# Minibinder mutations against a ChsH2 OB-fold domain-containing protein

The starting design is an 81-residue minibinder that meets its target, a ChsH2 C-terminal OB-fold domain-containing protein from Pseudomonadota, mainly through a strand and a helix. All structures and outcomes here are computational predictions, untested by experiment.

Target: MAEIRPDLEYLSFLNEGKFCIQRSSGSGKYVFYPRTIAPGSGLDDLEWVEADGRGTVYSTTTVRARPPKSDYNVSLIQLQEGPRMMSRVEGVAPDAVCIGMPVKARILIEGDEPPYIVFDPA

Starting design: GEVPLPFRIGERLIKVRITRESEDEWRAIFFEIDENGNERKIAEFLIRRENGRHELEALDAGDLPMAYLLRILAEVLDYIQ

The binder's fifth strand pairs with the target backbone at T62 and R64, flanked by salt bridges to target R64 and R66. Its helix lies across target V74, M86 and Y116 and reaches target Y33. Mutations always name binder residues. Each variant is built on and compared with the reference, the best design up to that point.

## R8F, R53Y, Y68M

Binder R8 grazes target R5 and D7, R53 grazes target T60, and Y68 rests on target P114. These mutations lower predicted affinity. None of the new side chains keeps a lasting contact, and binder G10 loses its hydrogen bond to target R5, which together may explain the decline.

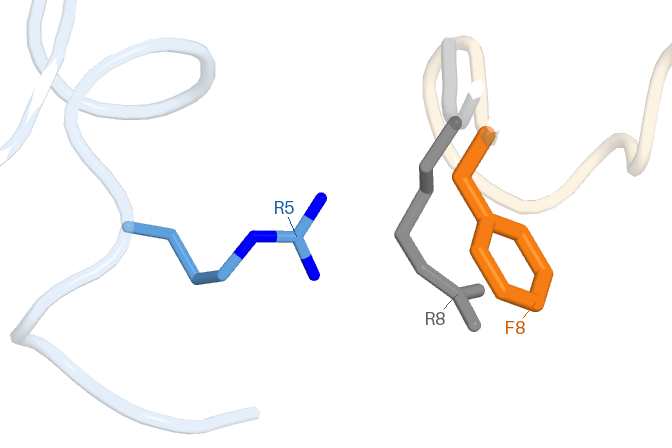
R8F near target R5, with the old side chain gray, the new one orange and target residues blue. Here and below, any dashes link polar atoms that lie close in one sampled model; the text follows the consensus of the predictions, so the two can differ.

## L56R, Y68L, L70F

Binder L56 covers target T61 and V63 within the strand pairing, Y68 meets target P114, and L70 sits on target V74, M86, S87 and Y116. Predicted binding drops. F70 adds target R88, but the binder moves, L68 loses contact and R56 only brushes target T61. The broken strand pairing is a likely cost.

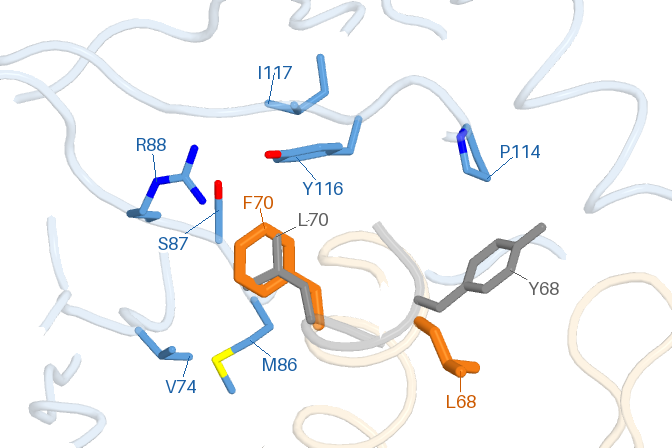
L70F and Y68L with target V74, M86, P114 and Y116.

## L56F, R71L

Binder L56 anchors the paired strand, while R71 leans on target Y33. The prediction flags a possible affinity loss. L71 adds target F32 and F56 reaches target M86, but the backbone bonds to target T62 and R64 disappear. The ring may not fit this strand arrangement.

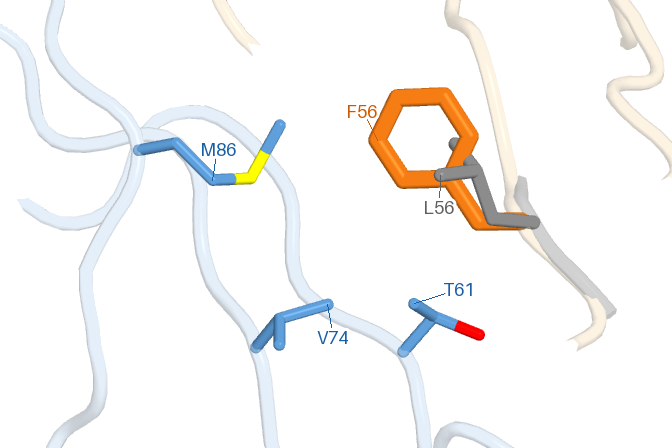
L56F with target T61, V74 and M86, the old binder overlaid on the new pose.

## I47V, R71L, L77E

Binder I47 has no lasting target contact, R71 meets target Y33, and L77 skims target T61 and M86. The variant shows poorer predicted binding. V47 stays off the interface, L71 adds target F32, and E77 lies against target L76 without a salt bridge. An unpaired charge could be costly, as could binder L59's lost hydrogen bond to target R66.

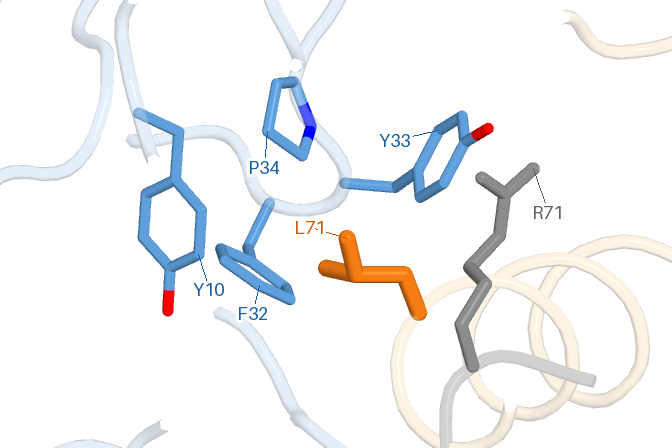
R71L with target Y10, F32, Y33 and P34.

## R53F, A67E, L70A

Binder R53 grazes target T60, A67 sits against target Y116, and L70 fills the middle of the helix interface. These mutations sharply lower predicted affinity, leaving no reliable placement for the binder. Removing a central hydrophobic side chain while adding a charge beside target Y116 is a plausible cause, though no single mutation is isolated.

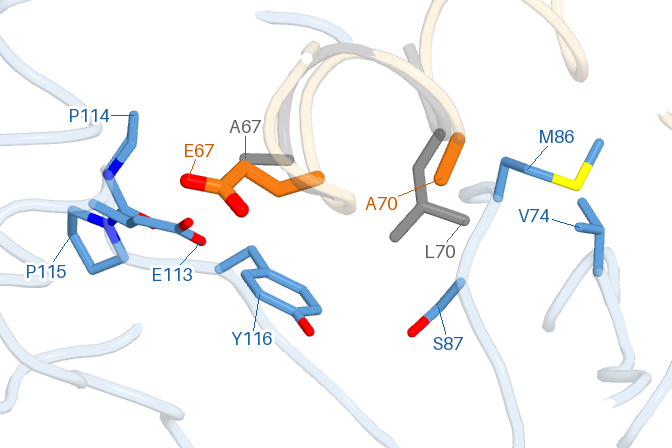
L70A and A67E near target M86 and Y116, the variant overlaid on the earlier design's pose.

## L70I, R71F, L73M

Binder L70 spans target V74, M86, S87 and Y116, with R71 on target Y33 and L73 on target V74. Modelled binding falls. The binder repositions, with F71 spreading over target Y10, F32, Y33 and P34 and M73 meeting target M86. I70 touches only target F32 and Y116, and binder L56 leaves target T61 and V63, so the gains seem to come at the expense of the central packing.

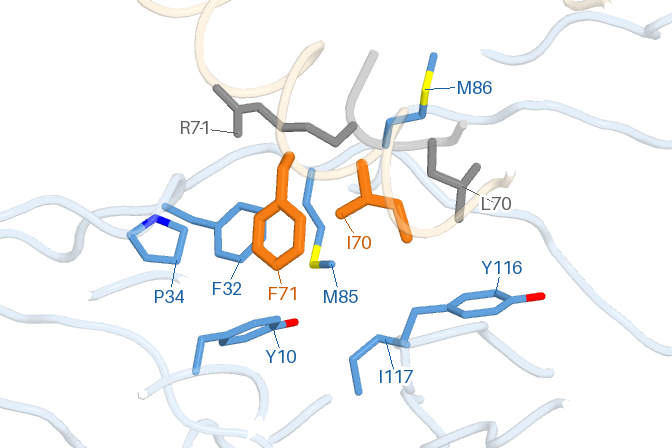
L70I and R71F with target Y10, F32, M86 and Y116.

## L56F, L70F, R71L

Binder L56 holds the strand against target T61 and V63, L70 covers the patch around target M86, and R71 touches target Y33. The prediction points to an affinity loss. F70 reaches target R88 and L71 adds target F32, but the strand's bonds to target T62, R64 and R66 suffer. Extra helix contact apparently does not compensate.

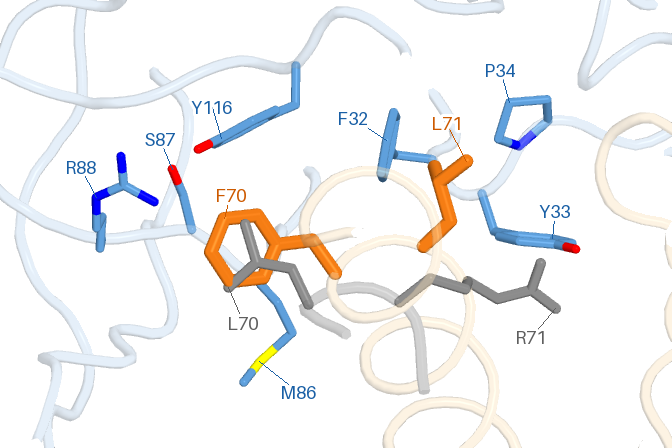
L70F and R71L with target F32, Y33, M86 and Y116.

## F45W, L70F, A74S

Binder F45 lightly touches target V63 and Y72, while L70 and A74 both contact target M86. This variant shows better predicted binding and becomes the reference. W45 settles against target V63 and V74, F70 adds target R88, and S74 hydrogen-bonds to the backbone of target M86.

The binder also moves, giving up E55's salt bridge to target R64 while R53 and H54 hydrogen-bond to target Y58 and S59. L70F appeared in losing variants too, so the gain may depend on its partners and this new strand position.

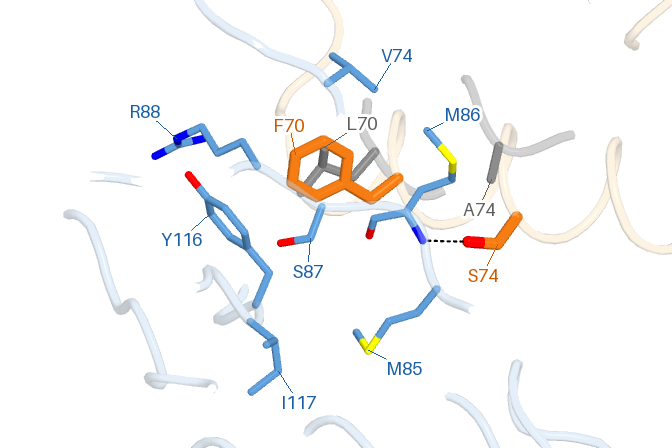
L70F and A74S with target V74, M86, R88 and Y116.

## E55V, A61P, E75N

Binder E55 now lacks a partner, A61 grazes target V63 and Y72, and E75 lies against target Y33. These mutations raise predicted affinity and are carried forward. P61 sits more firmly on target V63, while V55 and N75 only brush target S59 and Y33, respectively. Proline may both stiffen the loop and supply nonpolar surface.

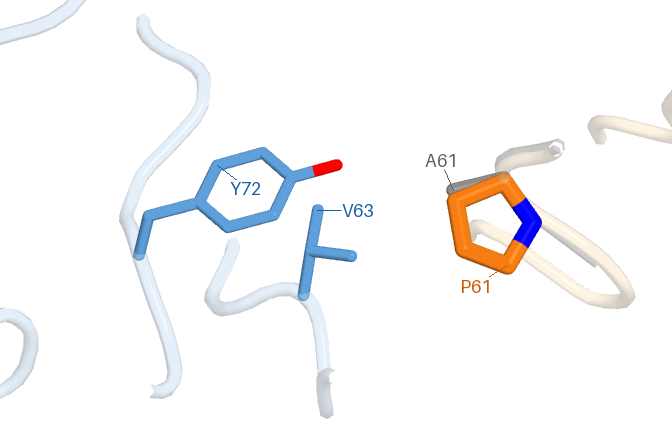
A61P with target V63 and Y72.

## H54K, Y68H

Binder H54 makes a backbone hydrogen bond to target S59, and Y68 rests on target P114. Predicted binding rises, and both mutations join the reference. K54 and H68 keep the same contacts, which leaves the gain unexplained.

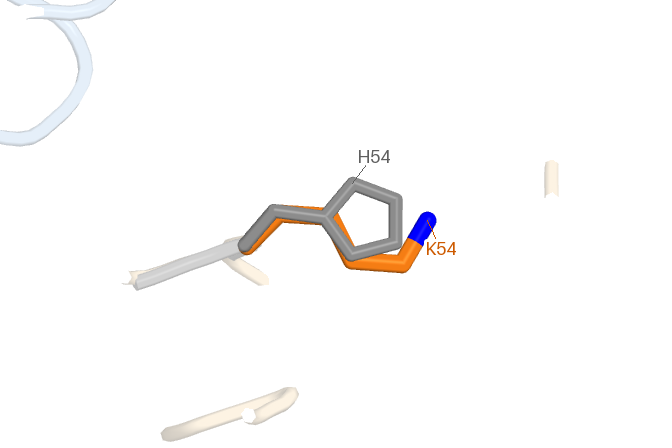
H54K, with no target residue close enough to be drawn.

## A58Q, R71V

Binder A58 fits against target V63, and R71 against target Y33. The prediction flags a large affinity loss. Q58 extends to target R64 and V71 keeps target Y33, but binder W45 loses target V74. Glutamine may crowd the strand interface, and the short, branched valine may suit the helix poorly.

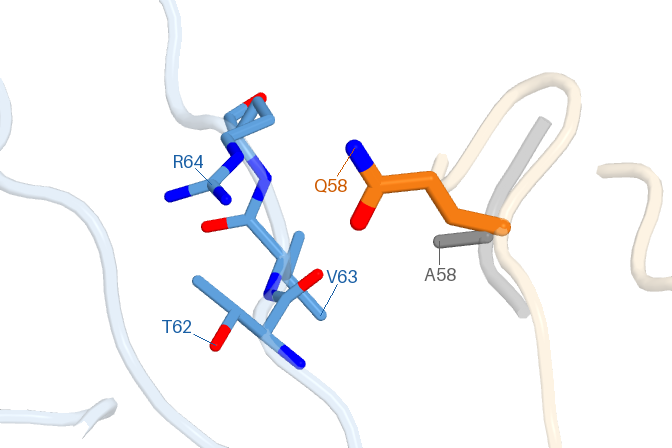
A58Q with target T62, V63 and R64.

## F7M, R71L, L77E

Binder F7 makes no lasting target contact, R71 touches target Y33, and L77 lies on target L76 and M86. The variant shows better predicted binding and becomes the reference. L71 nestles among target Y10, F32, Y33 and P34, E77 forms a salt bridge with target R84, and M7 grazes target Y33. Binder R8 also pairs with target E3.

R71L and L77E lost together on the starting design. The repositioned binder probably now gives the leucine a fuller hydrophobic patch and the glutamate a charge partner.

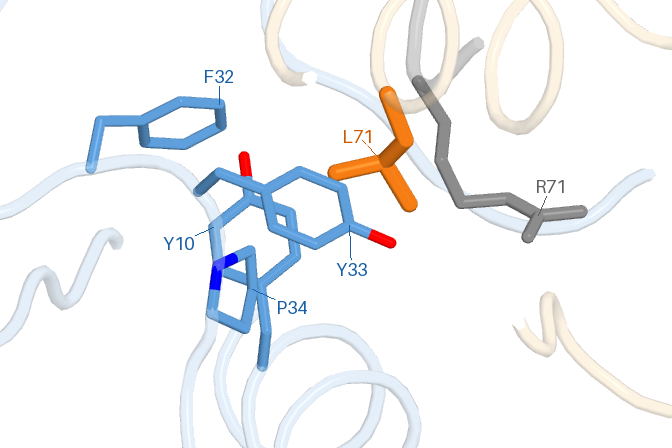
R71L with target Y10, F32, Y33 and P34.

## M7F, K54H, N75E

Binder M7 grazes target Y33, K54 bonds to target S59 near the like-charged target R84, and N75 hydrogen-bonds to target R35. Restoring the original residues lowers predicted affinity. F7 gains contact with target Y33, H54 removes the charge repulsion, and E75 forms a salt bridge with target R35. These contacts look favorable and do not explain the loss.

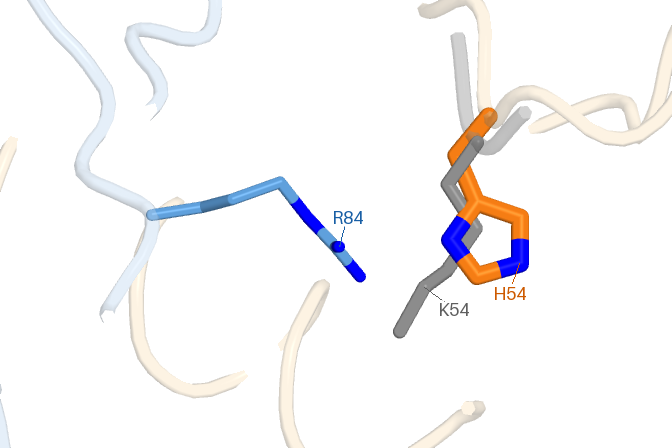
K54H with target R84.

## L56A, L71V, L73F

Binder L56 and L73 both contact target M86, and L71 occupies the aromatic patch around target F32. Modelled binding drops steeply. The binder slides, with A56 pairing with target T62 and R64 as in the starting design, while R53 leaves target Y58. F73 adds target V74, but V71 keeps only target Y33. Shrinking two leucines likely removes packing that holds the newer position.

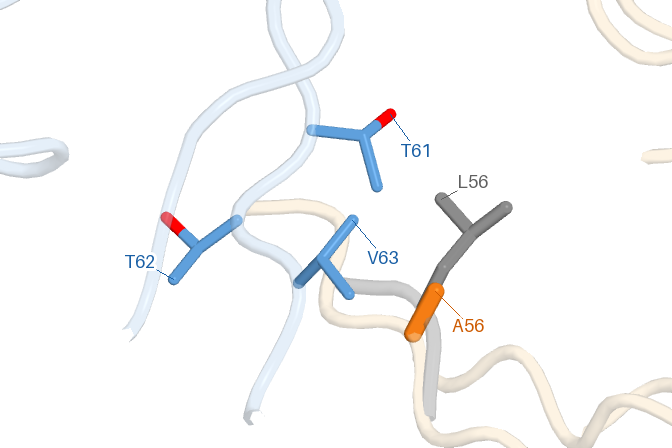
L56A with target T61, T62 and V63, the old binder overlaid on the new pose.

## V3T, I9V, L56F

Binder V3 is off the interface, I9 skims target R5, D7 and Y33, and L56 contacts target T61 and M86. The prediction suggests little change in affinity, and the reference stays. T3 and V9 contribute little, while F56 keeps leucine's contacts. The ring seems tolerable now that position 56 no longer pairs with target T62 and R64.

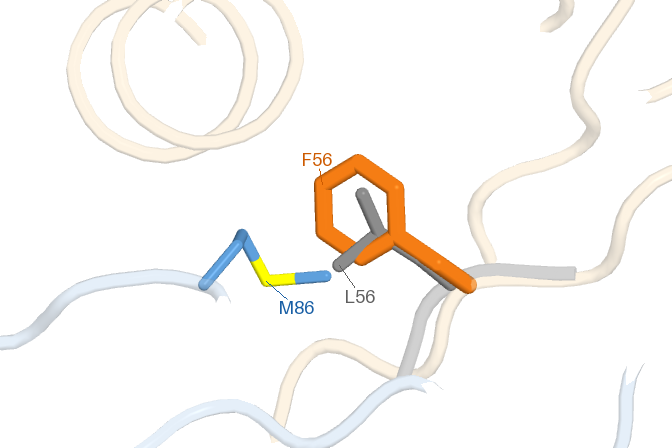
L56F with target M86.

## P65W, M66W, N75L

Binder P65 rests on target P114, M66 lies against target Y72 and Y116, and N75 contacts target Y33 and R35. The variant shows far poorer predicted binding, with no dependable bound arrangement. Adjacent tryptophans may overcrowd the start of the helix, and leucine cannot hydrogen-bond to target R35.

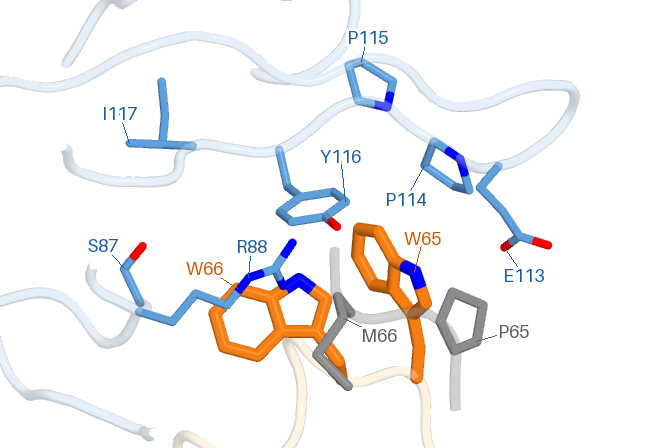
M66W and P65W with target R88, P114 and Y116.

## E2V, D78E

Binder E2 is off the interface, and D78 forms a salt bridge with target R35. These mutations leave predicted affinity about the same and are not kept. V2 makes no lasting contact and E78 preserves the bridge, suggesting that either acid serves.

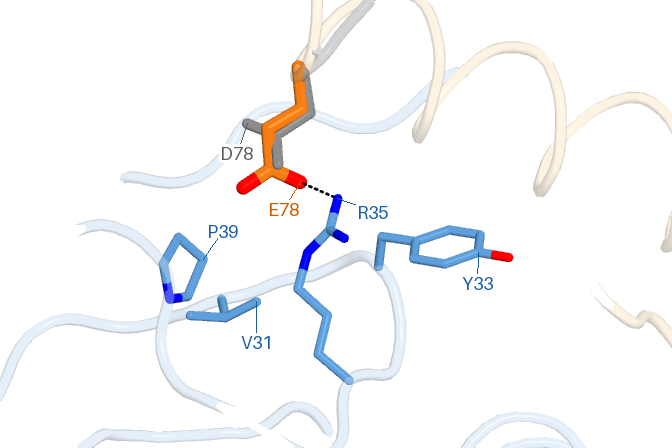
D78E with target Y33 and R35.

## R53L, K54L, P65K

Binder R53 hydrogen-bonds to the backbone of target Y58 and lies against target Y58 and I99. K54 bonds to target S59, and P65 meets target P114. Predicted binding falls sharply. L54 keeps its backbone bond and K65 adds target E113, but L53 loses both the hydrogen bond and target I99. Binder W45 and A58 also lose contacts, suggesting a broader loosening.

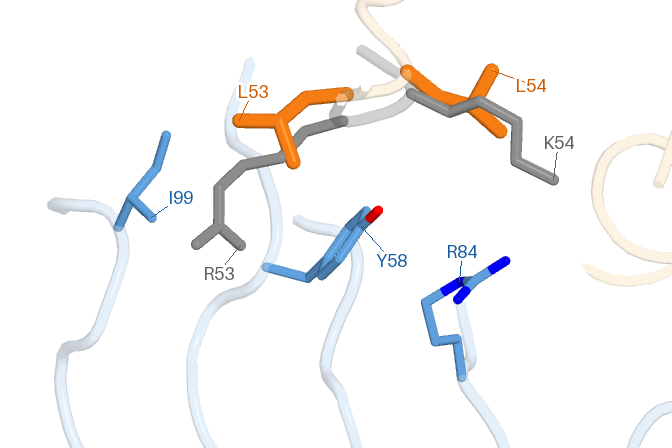
K54L and R53L with target Y58, R84 and I99.

## G52W, R53F, K54Y

Binder G52 grazes target Y58, R53 grips target Y58 and I99, and K54 bonds to target S59. The prediction flags a possible affinity loss. W52 gains a backbone bond to target Y58 and Y54 keeps the one to target S59, but F53 retains only target I99. Aromatic bulk seems a poor substitute for arginine's combination of reach and hydrogen bonding.

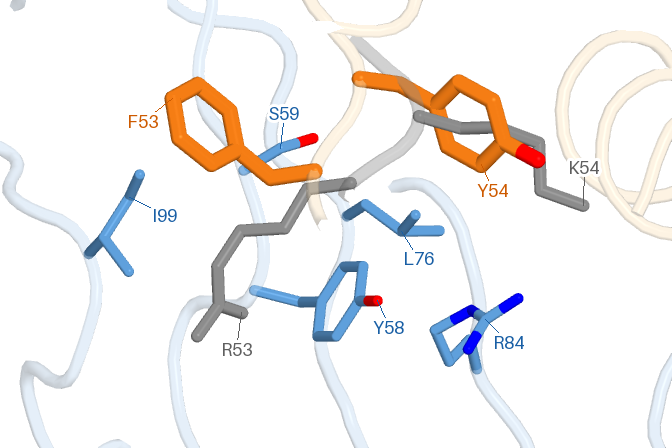
K54Y and R53F with target Y58, S59, R84 and I99.

## The best design

Final sequence: GEVPLPMRIGERLIKVRITRESEDEWRAIFFEIDENGNERKIAEWLIRRENGRKVLEALDPGDLPMAHLFLILSNVEDYIQ

This design carries F7M, F45W, H54K, E55V, A61P, Y68H, L70F, R71L, A74S, E75N and L77E. Its predicted binding is far better than the starting design's, and its interface is modelled with confidence.

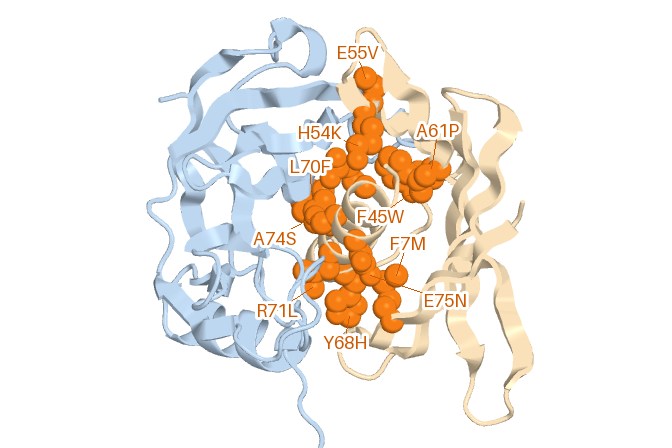
The final complex, with the target pale blue, the binder pale orange and side chains that differ from the start as orange spheres.

## What this target wants

The predictions favor a hydrophobic helix face with polar contacts at one end. Binder F70 covers target V74, M86 and Y116, and L71 fills the patch around target F32 and Y33, with M66 and L73 in support. The small S74 bonds to the target backbone at M86. Binder E77 pairs with target R84, while N75 and either acid at 78 engage target R35.

Along the strand, they favor arginine at binder position 53 against target Y58 and I99, backbone bonds from positions 54 and 56 to target S59 and T61, and leucine or phenylalanine at 56 against target M86. Binder A58 and P61 offer compact surfaces to target V63, and W45 covers target V74.

Most mutations were made in groups, so individual effects remain uncertain. The predictions argue against replacing binder R53 with a hydrophobic or aromatic residue, shrinking 56 or 70 to alanine, placing valine at 71, enlarging 58, or putting bulk or charge at 65 to 67. They favor helix mutations such as L70F, R71L and L77E only in combinations where the strand also sits well against the target.